Engineer: The target is Antitermination protein: MRDIKYVLESWGAWVVNSSDSSIAKSLSGLIPHKIKARKRCSDDDGICISNCMTSLHEKNPEAYDLLFDYYVLGKTFMSLAFERQCSDTHIGKKLQNAEGIFEGYLMALDVSLSSRPI

The starting minibinder is: MIKKIIRELLIEIAFEAIQLLNIKLGIRIARKAKKEGRDLAEALGKNKYLIQFTDDGEPYSEETLERMAKAKKRKIRKLRRKLRKAKKQQ

Analyst: Every structure and binding outcome here is a computed prediction, not a measurement.

Engineer: The first round swaps A17T+N22I into the binder's first helix. Ala17 rests on target Ile23, while Asn22 touches target Ile47 and hydrogen-bonds to Asn51. What happens?

Analyst: The pair is expected to hurt, so the starting design remains the reference, the best so far on which each round builds. No reliable bound arrangement emerges, and neither swap can be singled out.

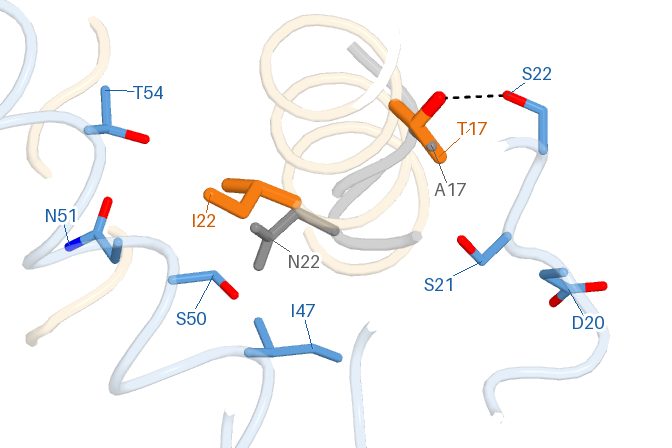
A17T+N22I near target Ser22, Ile47 and Asn51, with old side chains gray, new ones orange and target residues blue. These views use one predicted model apiece and draw its polar contacts as dashes; the discussion ignores those that don't recur across predictions.

Engineer: What about I11R, where isoleucine lies against target Tyr64 and Phe68?

Analyst: That should help, and it becomes the reference. Arg11 keeps the Phe68 contact and forms salt bridges with target Asp65 and Asp69, while binder Arg7 switches from those aspartates to target Glu83. Arginine probably suits this spot because its stem covers a ring while its charged tip reaches the acids.

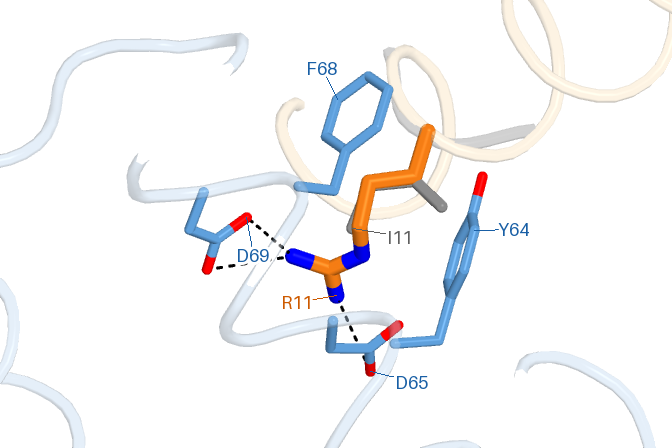
I11R beside target Tyr64, Asp65, Phe68 and Asp69.

Engineer: And K48P? This loop lysine touches target Cys48 and makes a backbone hydrogen bond with Asn51.

Analyst: It is expected to hurt and is dropped. Pro48 touches target Leu113 instead. Proline restricts the backbone and lacks an amide hydrogen, which may explain the lost bond.

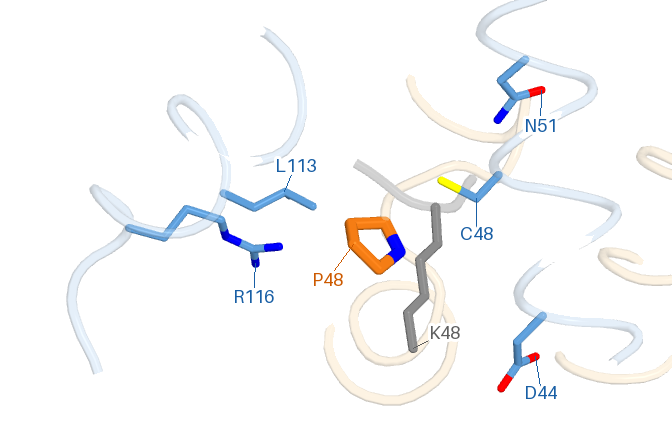
K48P near target Cys48, Asn51 and Leu113.

Engineer: How does N22M fare, replacing the asparagine that meets target Ile47 and Asn51?

Analyst: It is predicted to help greatly and is carried forward. Met22 lies against target Ile47 and Ser50, the binder shifts, and its Gln19 gains a hydrogen bond to target Thr54. A flexible, nonpolar side chain may let the helix settle better.

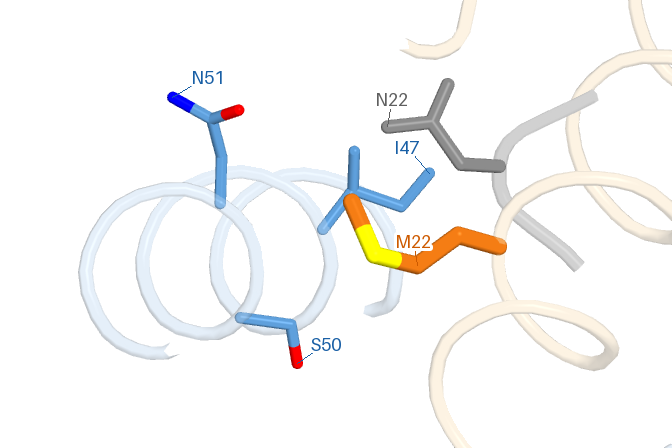
N22M beside target Ile47, Ser50 and Asn51.

Engineer: Binder Leu25 contacts target Trp14, Asp43 and Ile47. What does L25R do?

Analyst: It should hurt, so leucine stays. Arg25 keeps Ile47 and pairs with target Asp44, but leaves Trp14 and Asp43. The salt bridge apparently cannot repay the lost packing.

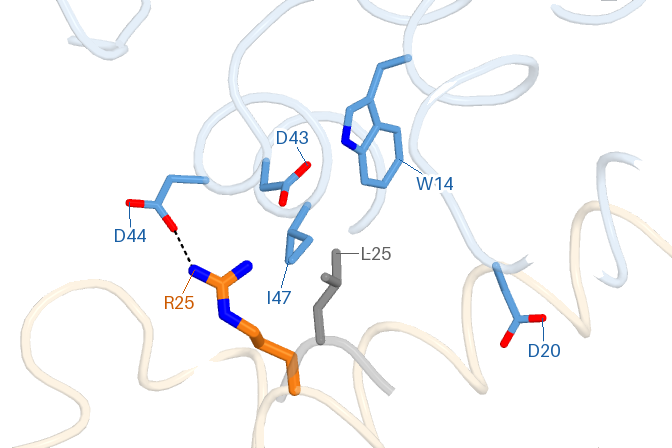
L25R among target Trp14, Asp43, Asp44 and Ile47.

Engineer: What of I18L+L21M? Ile18 touches target Val15, and Leu21 meets target Trp14 and Ser18.

Analyst: Together they are expected to hurt badly, and neither is kept. Met21 retains its partners, while Leu18 moves to target Ser50. Poorer shape matching is plausible, though this round cannot separate the swaps.

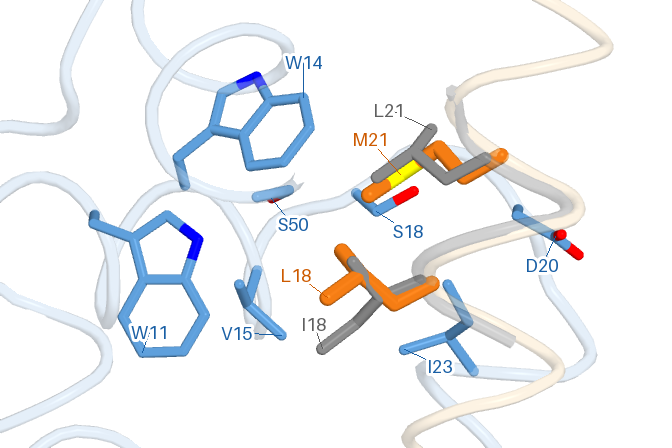
I18L+L21M near target Trp14, Val15, Ser18 and Ser50.

Engineer: And K87R, in the third helix, where lysine has no lasting target contact?

Analyst: Predicted binding is essentially unchanged, and the reference stands. Arg87 only grazes target Ser26 and Leu30, probably too lightly to matter.

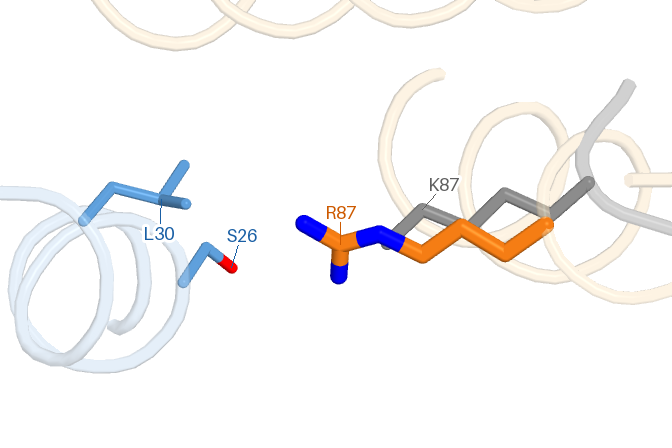
K87R near target Ser26 and Leu30.

Engineer: What if I18L comes alone, replacing the isoleucine on target Val15?

Analyst: It is expected to hurt and is discarded. Leu18 again moves to target Ser50, and binder Arg11 loses target Phe68, so side-chain branching seems to matter. The earlier pair fares worse still, suggesting that L21M adds harm there.

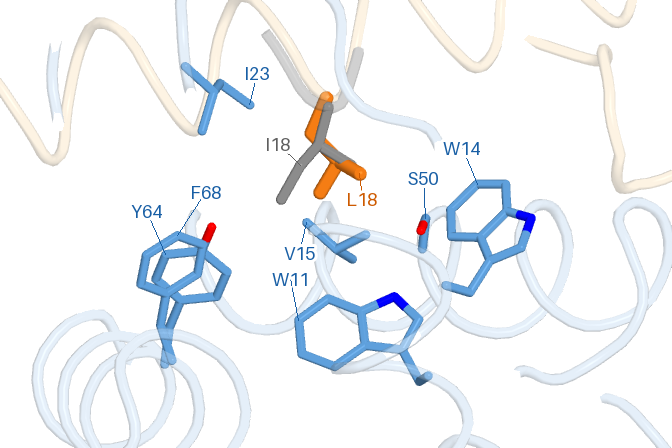
I18L among target Val15, Ser50 and Phe68.

Engineer: Next is I13V+Q52Y. Ile13 brushes target Ser26, and Gln52, in the loop, hydrogen-bonds to target Asn51.

Analyst: This pair should help, and both swaps enter the reference. Val13 still brushes Ser26, while Tyr52 lies on target Ile47. Binder Tyr49 gains target Ile47 and Cys48, and binder Lys48 gains target Leu109, as loop contacts with target Asp44 and Asp45 disappear. More nonpolar loop packing may explain the gain, but neither swap is tested alone.

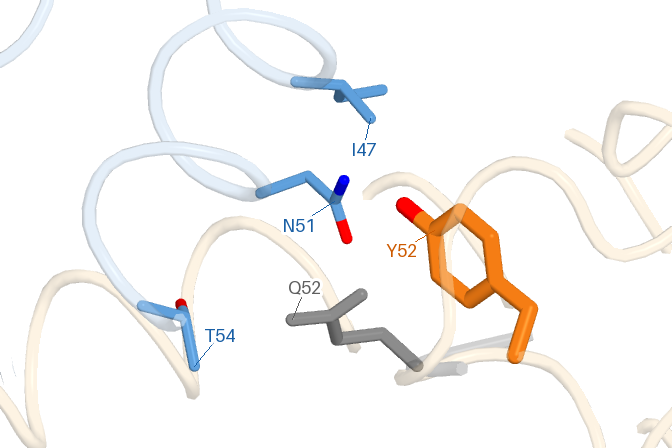
Q52Y beside target Ile47, Asn51 and Thr54.

Engineer: Binder Met22 now contacts target Ile47, Ser50 and Asn51. How does M22N do?

Analyst: Going back is predicted to hurt, so methionine remains. Asn22 only skims target Trp14, Gly46, Ile47 and Ser50, supporting the idea that this position needs nonpolar reach.

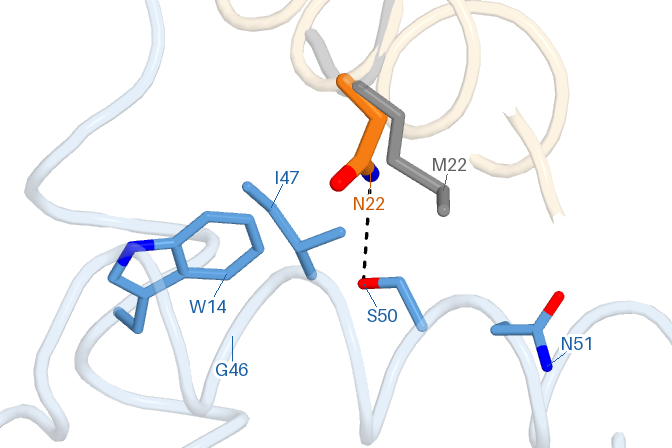
M22N near target Trp14, Gly46, Ile47 and Ser50.

Engineer: What about I18Y, again at the contact with target Val15?

Analyst: It should hurt severely and is rejected. Tyr18 touches target Trp11, Val15 and Phe68 and hydrogen-bonds to Trp11 and Ser50. Yet binder Arg7 loses target Glu83, and binder Arg11 loses Phe68. Leucine brings those losses too, so both shapes may disturb the helix's seating.

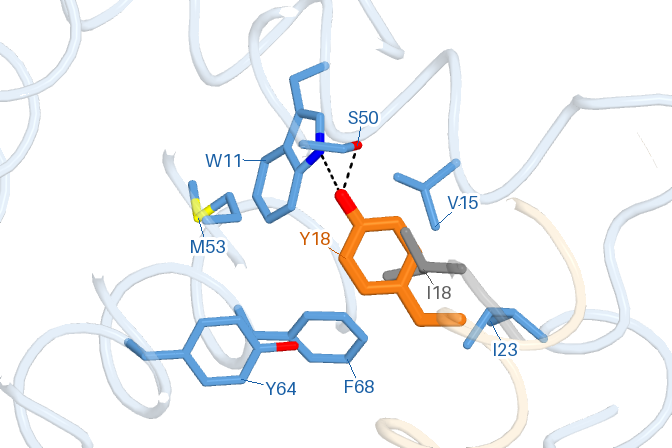
I18Y among target Trp11, Val15, Ser50 and Phe68.

Engineer: And R11I+Y49F? Arg11 touches target Phe68 and bridges to Asp65 and Asp69, while Tyr49 meets target Ile47, Cys48 and Asn51.

Analyst: The combination is expected to hurt, leaving the reference unchanged. Ile11 touches target Tyr64 and Asp65 without salt bridges, and Phe49 exchanges target Asn51 for Asp44. Lost charge pairing would fit the earlier I11R result, though Y49F may contribute.

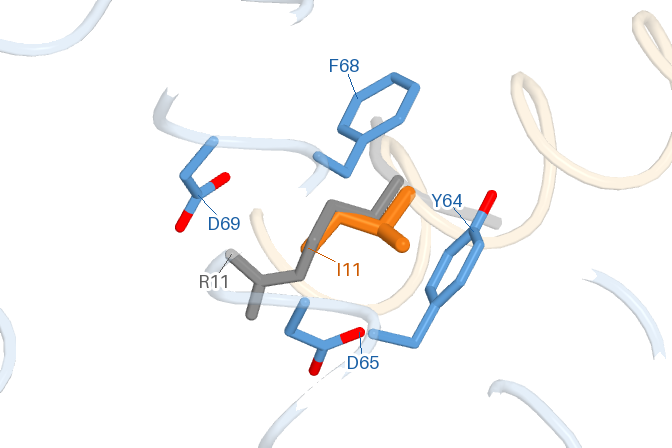
R11I beside target Tyr64, Asp65, Phe68 and Asp69.

Engineer: Binder Leu20 only grazes target Asp20 and Ser22. What follows from L20F?

Analyst: It is predicted to hurt greatly, so leucine stays. Phe20 finds no stable partner, the binder shifts, and its loop loses contacts with target Ile47, Cys48 and Leu109. The local contacts do not explain so large an effect.

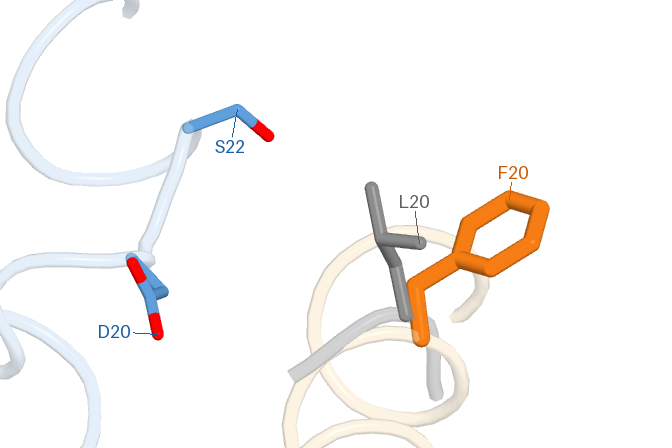
L20F near target Asp20 and Ser22.

Engineer: How about F15L, where phenylalanine sits against target Thr54, His57 and Tyr64?

Analyst: That should hurt badly and is dropped. Leu15 keeps only His57, and binder Gln19 loses its bond to Thr54. Leucine seems too small to span the patch.

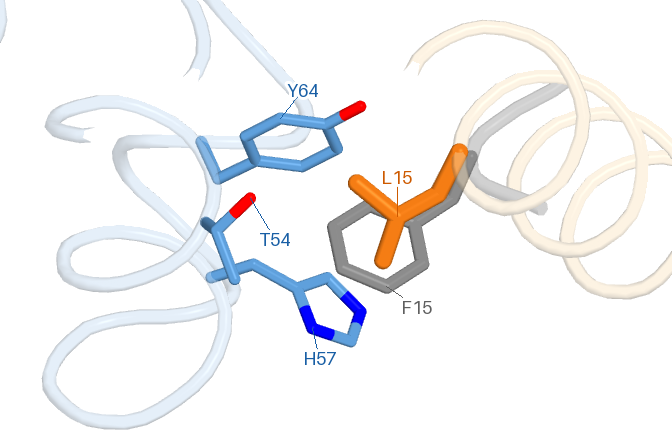
F15L beside target Thr54, His57 and Tyr64.

Engineer: What does R11E+F15Y do? Arg11 pairs with target Asp65 and Asp69, and Phe15 covers that same patch.

Analyst: It is expected to hurt a great deal, and neither swap survives. Glu11 touches target Tyr64 and Phe68 and hydrogen-bonds to His57, but puts negative charge beside Asp65. Tyr15 keeps target Thr54 and His57 but loses Tyr64. Repulsion and the added hydroxyl could each be responsible.

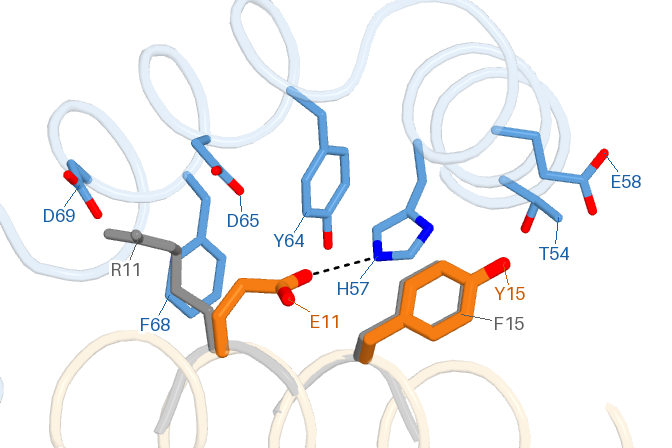
R11E+F15Y among target His57, Tyr64, Asp65 and Asp69.

Engineer: And F15T, replacing the ring on target Thr54, His57 and Tyr64?

Analyst: This too should hurt severely, so phenylalanine remains. Thr15 hydrogen-bonds to Tyr64, but the packing disappears, as does binder Gln19's bond to Thr54. A polar contact seems a poor substitute for the ring's broad surface.

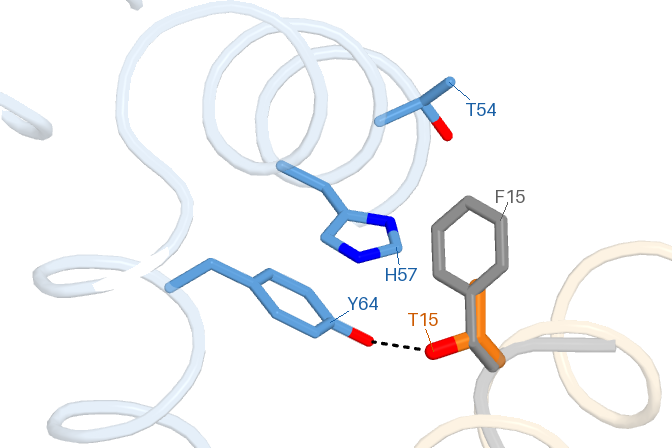
F15T beside target Thr54, His57 and Tyr64.

Engineer: What about L20Q+L25I? Leu20 skims target Asp20 and Ser22, and Leu25 rests on target Trp14, Asp43 and Ile47.

Analyst: The pair is predicted to hurt greatly and is discarded. Gln20 has no lasting contact and Ile25 keeps the same partners, yet the binder shifts and loses loop packing. That resembles L20F, but the contacts do not reveal which swap is responsible.

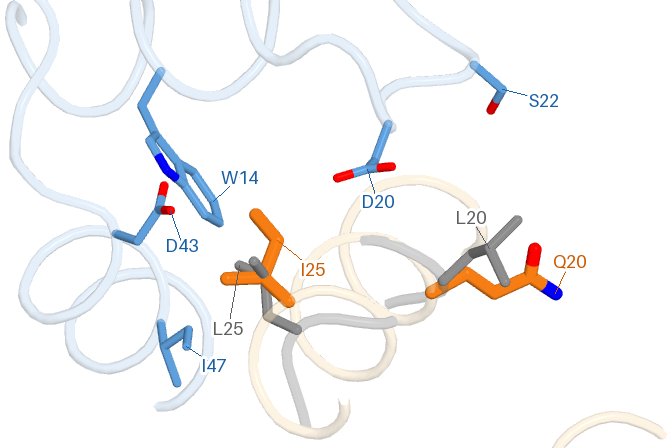
L20Q+L25I near target Trp14, Asp20, Ser22, Asp43 and Ile47.

Engineer: Which design is best overall?

Analyst: The one carrying I11R+I13V+N22M+Q52Y, which has a confidently modelled interface and is expected to bind far better than the start: MIKKIIRELLREVAFEAIQLLMIKLGIRIARKAKKEGRDLAEALGKNKYLIYFTDDGEPYSEETLERMAKAKKRKIRKLRRKLRKAKKQQ

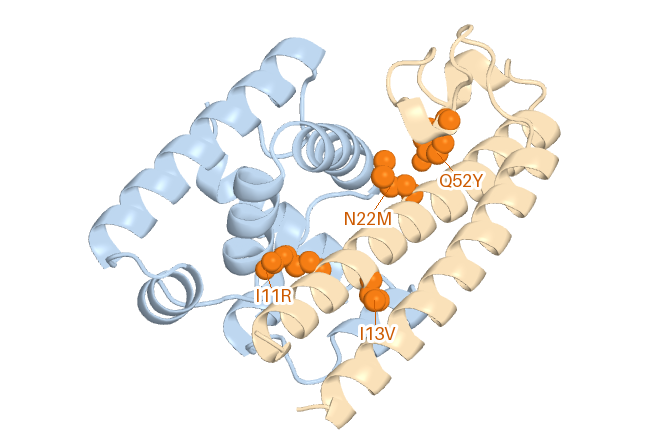
The final complex, with the target pale blue, the binder pale orange and side chains that differ from the start as orange spheres.

Engineer: What does this target want from a binder?

Analyst: The predictions favor an interface carried by the binder's first helix. They prefer arginine at position 11 for target Asp65 and Asp69, phenylalanine at 15 across target Thr54, His57 and Tyr64, and isoleucine at 18 on target Val15. Flexible, nonpolar methionine suits position 22 against target Ile47 and Ser50, and leucine suits 25 beside target Trp14. Binder Tyr49 and Tyr52 add loop packing around target Ile47, although Tyr52's benefit appears only together with I13V.

The predictions disfavor smaller residues at binder position 15, leucine or tyrosine at 18, arginine at 25, proline at 48 and probably negative charge at 11. They also favor keeping binder Leu20 despite its faint contacts, and preserving close packing rather than trading it for a new hydrogen bond or salt bridge.